# A helical minibinder against a CheW-like domain

The target was a CheW-like domain-containing protein from Spirochaetota.

Target sequence: MAEAISGRYLTFVLADELFAVPVGRVEVVLEMQRVTRVPNALPFIRGVTNHRGSVIPVVDPLLRLEGVPVDLEADPAIIVLQLDFSGEALSIGMLADGVREVMDLEQSMIEAPPRLGGRMDSRFIQGIGKTPGGFVVILDLDAAFAATSDGVAS

Starting binder: RIRKMLEESTKELLKLASDKLNERFSDETAKQIKIFIEFFFGDNPKDEKKVEEIVDFFIEFFKEQ

Modelled complex:
């Protein structure tokens, strides 16, 4: 049974595939700006950037999902998101090749992710949205980036 | 075991790093940096020198802001 629920989603592109996250988790979308590398950080962390005097970590969902980094020289977007990390709200920047539109997904449009030989780790996928324009992959932000409450996924 | 002792030592080092950060930054900023250190390295920081380097990195990074 899919854990993704109906609602409003921001859609974005990674490696020519369409992805979505709940719009309620999105704070702002930024144009590409300097990302300063943090040495010895977890593999999916590309570094930090400054937004309005605040430091935000920058994570790479393509690297997390498929082991291929987003190309920073192609001017990706940075989607600023809220995570719940260790009981604290944490703003992070998520790289995307491009941002698309906000769309409404009804529950009847949402299906469980297919079981496909481990190409894309289903731990990070909340579901698949069927839209008139095609399929959209719904990310599980907390599973992908936040090493959540039970620690077993880590 | 040795790894558990290092993890406990790492928590003490992070506590000392927190004190160093509070000398330079507001309580809110120091708390934010501590959360980032945990986020960046998970539950397994490797050694004292690397923790010091991370603290120095953030001090320098915030100076440029």
């Amino acid at each position: 049974m899919a854990e993704a629920i109906s609602g409003r989603y921001l859609t974005f592109v990674l490696a020519d595939e369409l992805f979505a996250v709940p719009v309620g988790r999105v704070e702002v979308v930024l144009e590409m700006q300097r990302v300063t590398r943090v040495p010895n950080a977890l593999p999916f962390i590309r570094g930090v950037t400054n937004h309005r005097g605040s430091v935000i970590p920058v994570v790479d969902p393509l690297l997390r999902l498929e082991g291929v980094p987003v190309d920073l020289e192609a001017d990706p977007a940075i989607i600023v998101l809220q995570l719940d990390f260790s009981g604290e709200a944490l703003s992070i920047g998520m790289l995307a090749d491009g941002v698309r539109e906000v769309m409404d997904l009804e529950q009847s449009m949402i299906e469980a992710p297919p079981r496909l030989g481990g190409r894309m780790d289903s731990r990070f996928i909340q579901g698949i949205g069927k839209t008139p324009g095609g399929f959209v992959v719904i990310l599980d932000l907390d599973a992908a980036f936040a090493a959540t409450s039970d620690g077993v996924a880590s | 075991r040795i790894r558990k002792m290092l993890e406990e030592s790492t928590k003490e080092l992070l506590k000392l790093a927190s004190d160093k950060l509070n000398e330079r930054f507001s309580d809110e900023t120091a708390k934010q940096i501590k959360i980032f250190i945990e986020f960046f390295f998970g539950d397994n920081p490797k050694d004292e020198k690397k923790v010091e380097e991370i603290v120095d990195f953030f001090i320098e990074f915030f100076k440029e802001q």

The 65-residue binder lay against the target through its second and third helices. On helix 2, Phe36, Phe39 and Phe40 covered a nonpolar surface around the target's Pro57, while Lys31 formed a salt bridge with the target's Glu88. On helix 3, Phe57, Phe61 and Phe62 lay along the target's Thr36, Val38, Val48 and Val55. All structures and changes in binding described here came from computation, not measurement. Each step mutated the best design so far, called the baseline, and was compared with it.

Step 1. Three mutations were made together: glutamate 7 to proline, phenylalanine 36 to leucine and phenylalanine 40 to isoleucine. Glu7 had no lasting target contact, Phe36 touched the target's Val55, Pro57 and Leu90, and Phe40 touched its Val38, Ala41, Ile45, Val48 and Pro57. Carrying all three, the binder was improved in predicted binding and became the baseline. Pro7 stayed clear of the target. Leu36 gave up the target's Leu90, and Ile40 gave up Val38 and Val48 but kept a main-chain hydrogen bond to Leu42. The binder's Phe41 and Phe58 now reached the target's Val38 and Val48, respectively. Smaller side chains may have let the helices settle better, though no single mutation could be credited.

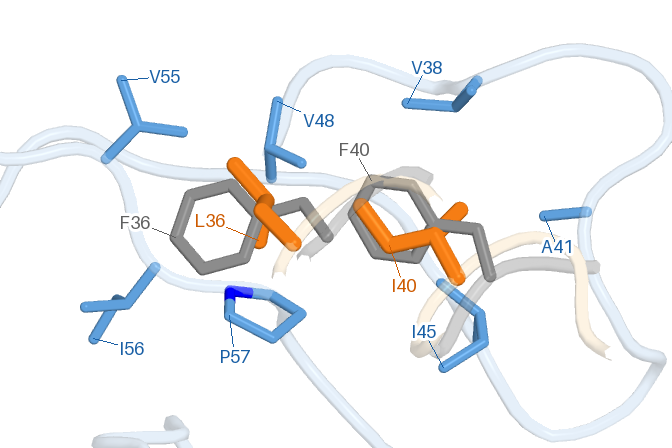
Phenylalanine 36 to leucine and phenylalanine 40 to isoleucine near the target's Ile45, Val55 and Pro57, with old side chains gray, new ones orange and target residues blue. In every panel, a dashed line is a polar contact in that particular model; the text follows the consensus of the predictions, so the two can differ.

Step 2. Glutamate 8, a loop residue that did not engage the target, was mutated to proline. The mutation was predicted to leave binding essentially unchanged and was not kept. Pro8 also lay outside the interface, which probably explained the indifference, although the binder's Phe58 slipped off the target's Val48.

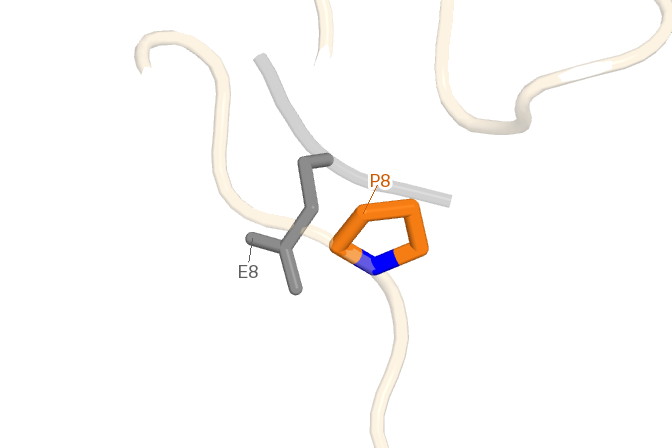
Glutamate 8 to proline, with no target residue near enough to draw.

Step 3. This step combined isoleucine 35 to threonine, phenylalanine 57 to asparagine and phenylalanine 58 to arginine. Ile35 had rested on the target's Glu88, Phe57 on its Thr36, Val38 and Val48, and Phe58 on its Val48. The set was expected to weaken binding and was dropped. Thr35 met the target's Phe85, but Asn57 and Arg58 held no stable contact, and the binder's Phe61 also left the target's Val48. Polar side chains were probably poor cover for these valines, though the loss could not be divided among the mutations.

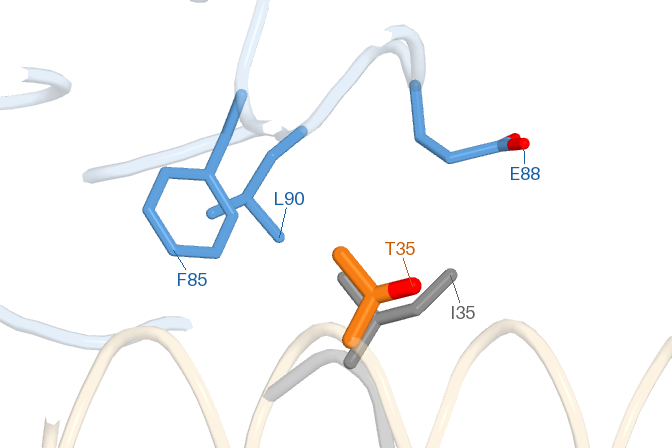
Isoleucine 35 to threonine beside the target's Phe85, Glu88 and Leu90.

Step 4. Phenylalanine 39 was mutated to tryptophan. The original ring sat in a hydrophobic pocket formed by the target's Ile45, Pro57, Val59, Leu83, Phe85, Leu90, Ile92 and Phe145. Predicted affinity was compromised, and the baseline stood. Trp39 reached the target's Phe44 and hydrogen-bonded to the backbone of Phe145, but lost Leu83. The larger indole may have been unable to sit as deeply, a cost that a new hydrogen bond did not repay.

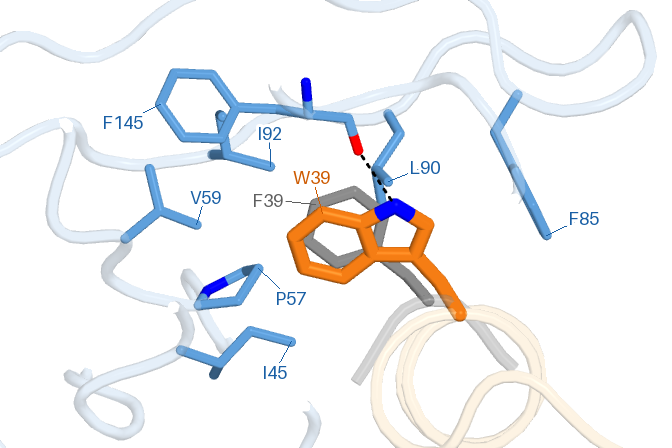
Phenylalanine 39 to tryptophan among the target's Ile45, Pro57, Phe85, Leu90 and Phe145.

Step 5. The same pocket residue, phenylalanine 39, was mutated to tyrosine. With this mutation the binder was about unchanged in predicted binding, so phenylalanine stayed. Tyr39 preserved every pocket contact and added a hydrogen bond to the backbone of the target's Phe145. The six-membered ring evidently still fitted, and the bond may only have offset the cost of taking a hydroxyl out of water.

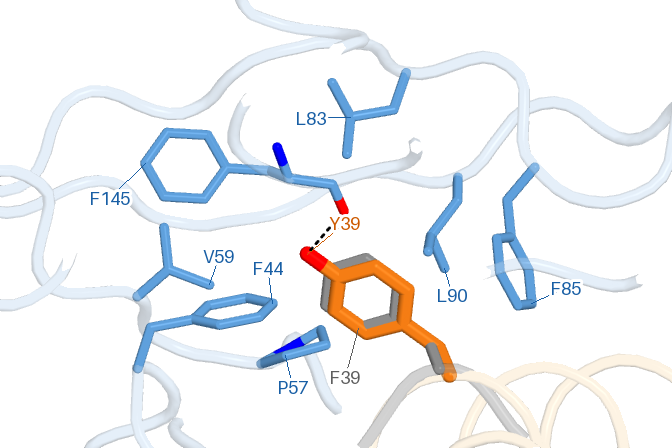
Tyrosine in place of phenylalanine 39, near the target's Val59, Leu83, Phe85 and Phe145.

Step 6. Phenylalanine 58, which leaned on the target's Val48, was mutated to asparagine. The calculations predicted weaker binding, and the mutation was set aside. Asn58 found no lasting partner on the target. Since the Val48 contact had lapsed without penalty in step 2, its loss was probably only part of the reason; the ring may also have braced the binder's own hydrophobic packing.

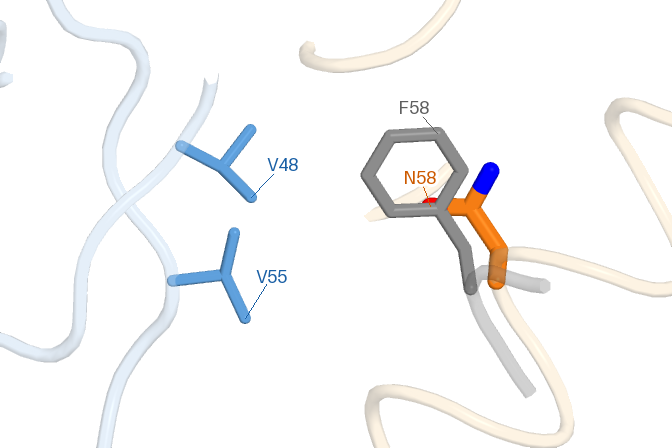
Phenylalanine 58 to asparagine opposite the target's Val48 and Val55.

Step 7. Phenylalanine 61, lying across the target's Val48 and Val55, was mutated to tyrosine. This was expected to improve binding, and it entered the baseline. Tyr61 kept both valines and also touched the target's Thr36. Elsewhere the binder's Glu53 hydrogen-bonded to the target's Asn40 and its Phe57 reached the target's Pro39, while its Phe41 left the target's Val38. Tyrosine plausibly suited a site where nonpolar and polar surfaces met, although no hydrogen bond from its hydroxyl was seen.

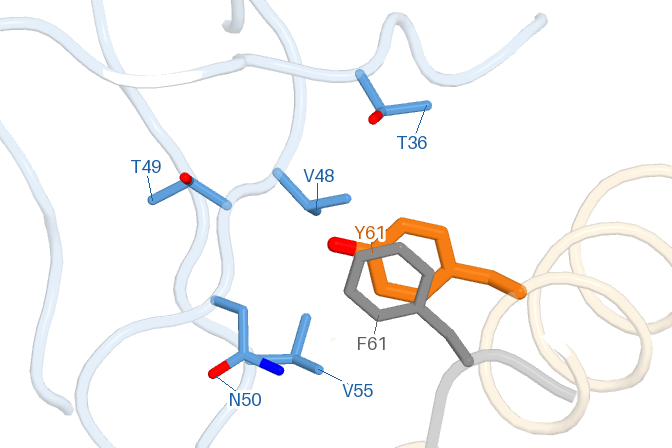
Phenylalanine 61 to tyrosine near the target's Thr36, Val48, Asn50 and Val55.

Step 8. Phenylalanine 39, still filling the pocket between the target's Pro57 and Phe145, was mutated to leucine. Modelled affinity fell, and the mutation was discarded. Leu39 touched only the target's Pro57, Phe85 and Leu90. A new hydrogen bond from the binder's Tyr61 to the backbone of the target's Asn50 did not rescue the design. Leucine was hydrophobic but apparently too short to fill the pocket.

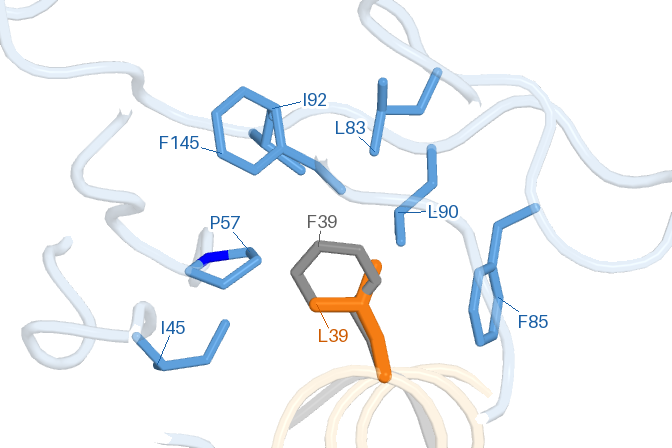
Phenylalanine 39 to leucine among the target's Pro57, Leu83, Phe85, Leu90 and Phe145.

Step 9. Glutamate 38, which lay against the target's Phe85, was mutated to alanine. Relative to the baseline, the binder was much the same in predicted binding, and glutamate was retained. Ala38 still touched that ring, suggesting that the contact needed only the base of the side chain and owed little to its charge.

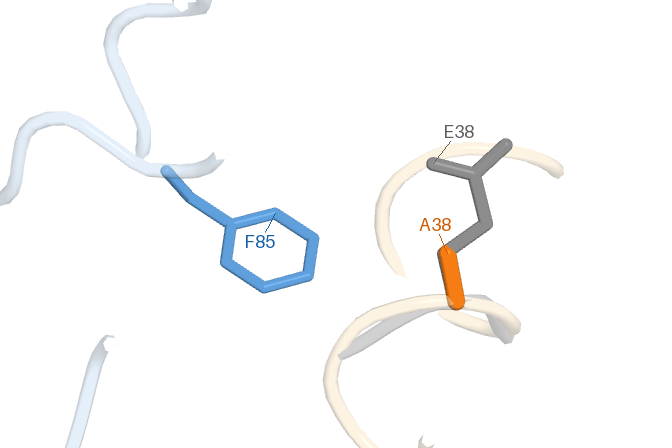
Glutamate 38 to alanine beside the target's Phe85.

Step 10. Phenylalanine 41, in contact with the target's Asn40, was mutated to leucine. The mutation was predicted to strengthen binding and was carried forward. Leu41 kept that contact, and the binder's Lys50 gained a backbone hydrogen bond with the same asparagine. Removing the bulky ring may have let this target loop lie more comfortably against the binder.

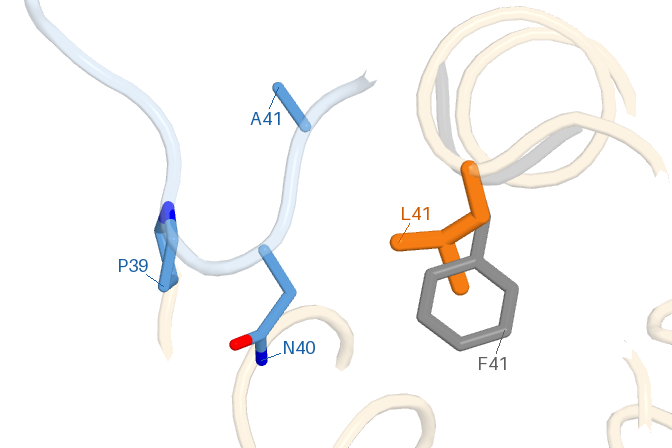
Phenylalanine 41 to leucine against the target's Pro39, Asn40 and Ala41.

Step 11. Isoleucine 35, resting on the target's Glu88, was mutated to leucine. Binding was expected to stay about as it was, and the baseline did not change. Leu35 touched the target's Phe85 as well as Glu88, but the rim of the pocket seemed to accept either aliphatic shape equally.

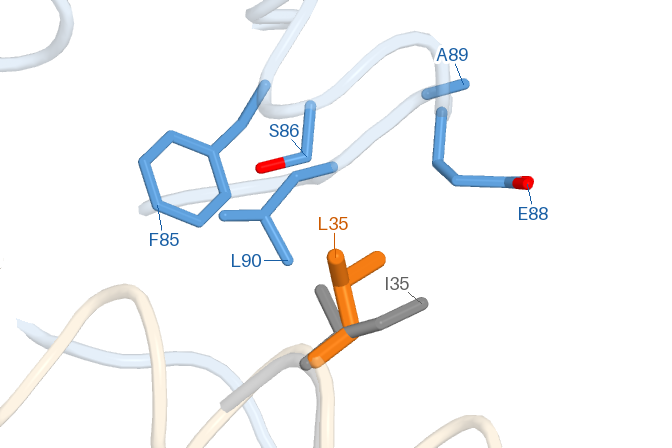
Isoleucine 35 to leucine near the target's Phe85, Glu88 and Leu90.

Step 12. The binder received arginine 24 to tyrosine, valine 55 to threonine and lysine 63 to glutamine. None of the original residues was in steady touch with the target. Predicted affinity was practically unaltered, and none of the mutations was kept. The replacements likewise stayed off the target, consistent with a neutral result, although the binder's Ile35 lost the target's Glu88.

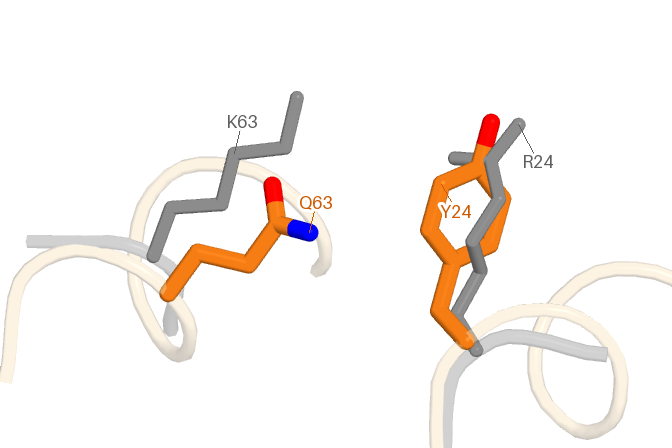
Arginine 24 to tyrosine and lysine 63 to glutamine, with no target residue close enough to show.

Step 13. Phenylalanine 58, still packed against the target's Val48, was mutated to glutamine. Carrying this mutation, the binder was severely impaired in predicted binding, and phenylalanine remained. Gln58 only grazed the target's Val48 and Val55, and the binder's Ile40, on the other helix, lost the target's Pro57. As with asparagine, an amide appeared unable to replace the ring, which may have helped position both helices. The contacts did not fully explain the size of the loss.

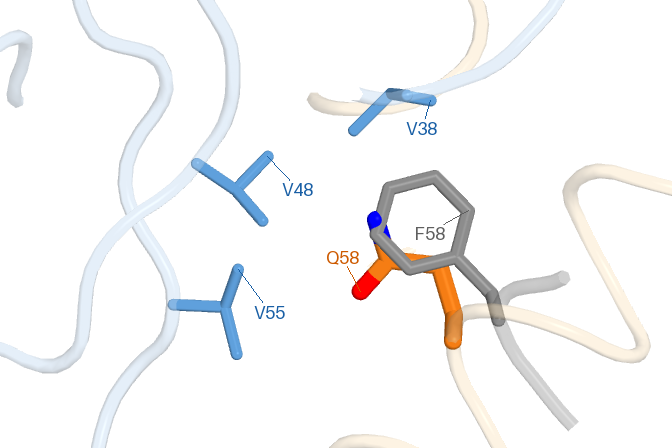
Phenylalanine 58 to glutamine facing the target's Val38, Val48 and Val55.

Step 14. Glutamate 8, still without a target partner, was again mutated to proline, now on the newer baseline. The calculations predicted no appreciable change in binding, and the mutation was left out. Pro8 once more lay away from the target.

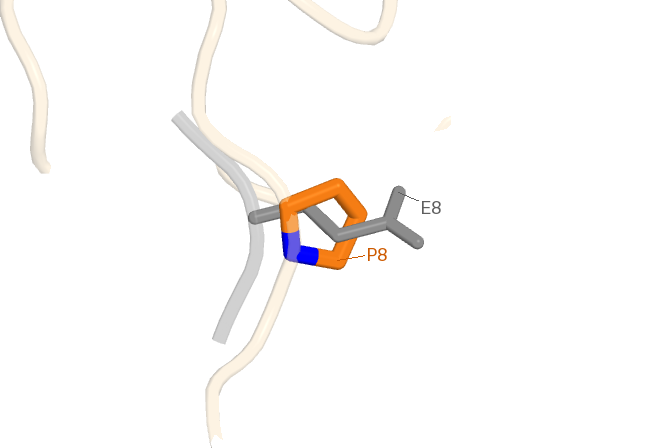
Proline replacing glutamate 8, too far from the target for any of its residues to appear.

Step 15. Threonine 10 to arginine, phenylalanine 39 to methionine and leucine 41 to valine were introduced together. Thr10 had no regular target contact, Phe39 filled the pocket, and Leu41 lay on the target's Asn40. The combination was expected to weaken binding and was not adopted. Arg10 stayed off the target, Met39 missed the target's Ile45, Val59, Leu83 and Phe145, and Val41 merely brushed its Asn40 and Leu42. An underfilled pocket would agree with step 8, but the three effects could not be separated.

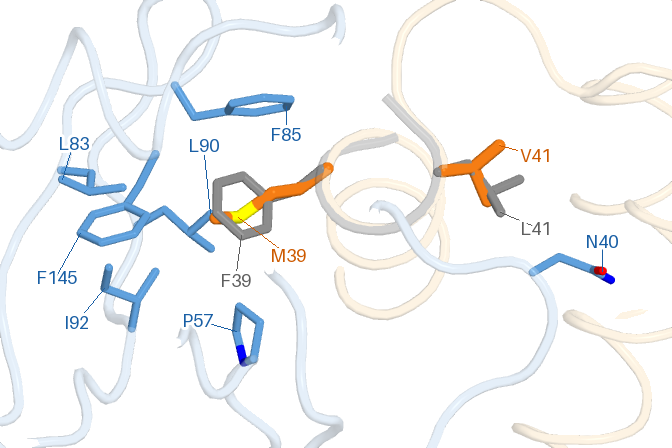
Phenylalanine 39 to methionine and leucine 41 to valine, with the target's Asn40, Pro57, Phe85 and Leu90.

Step 16. Lysine 4, in the amino-terminal loop and free of target contacts, was mutated to asparagine. Computed affinity was largely unaltered, and lysine stayed. Asn4 formed no stable contact either. The salt bridge between the binder's Lys31 and the target's Glu88 disappeared, suggesting that it contributed little.

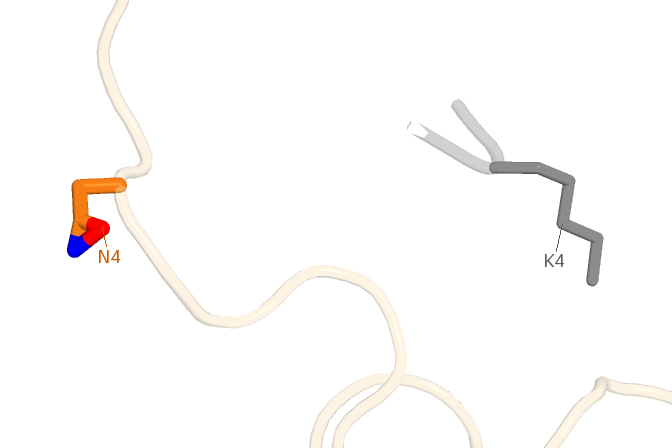
Lysine 4 to asparagine, with the old binder overlaid on the new pose and no target residue in range.

Step 17. Methionine 5, which also did not engage the target, was mutated to lysine. The binder was essentially unchanged in predicted binding, and the mutation was not retained. Lys5 lay outside the interface, where the added charge presumably had nothing to act on.

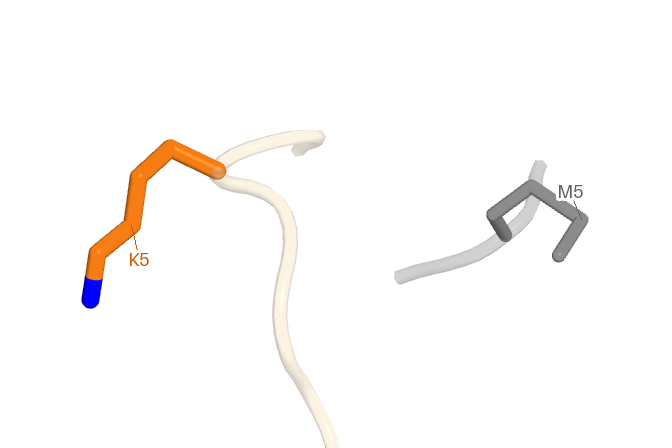
Methionine 5 to lysine, with the old binder superimposed on the new pose and no target residue nearby.

The best design was the one reached in step 10, carrying Pro7, Leu36, Ile40, Leu41 and Tyr61. It was predicted to bind far better than the starting design, with a confidently modelled interface.

Final binder: RIRKMLPESTKELLKLASDKLNERFSDETAKQIKILIEFILGDNPKDEKKVEEIVDFFIEYFKEQ

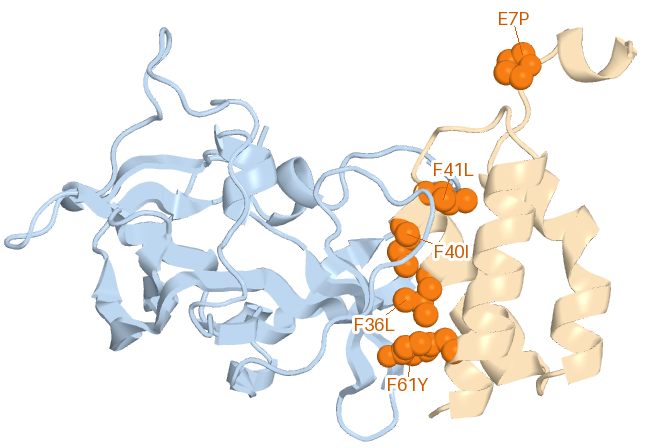
The whole final complex, with the target pale blue, the binder pale orange and side chains that differ from the start as orange spheres.

The predictions favored a hydrophobic binder face with side chains matched in size to their sites. At binder position 39, the target's pocket preferred a six-membered aromatic ring, phenylalanine or tyrosine; tryptophan appeared too large and leucine too small. On helix 3, the models favored phenylalanine at 58 and tyrosine at 61 over the target's Val48, with Phe57 and Phe62 alongside, although those two were never tested alone. Leucine was preferred to phenylalanine at binder position 41, against the target's Asn40. Aliphatic residues at 36 and 40 were favored as part of a group, with the backbone of 40 hydrogen-bonded to the target's Leu42. Mutations at the pocket rim or away from the interface offered little on their own. The changes to avoid, by these predictions, were resizing the ring at 39 and putting polar side chains in place of the ring at 58.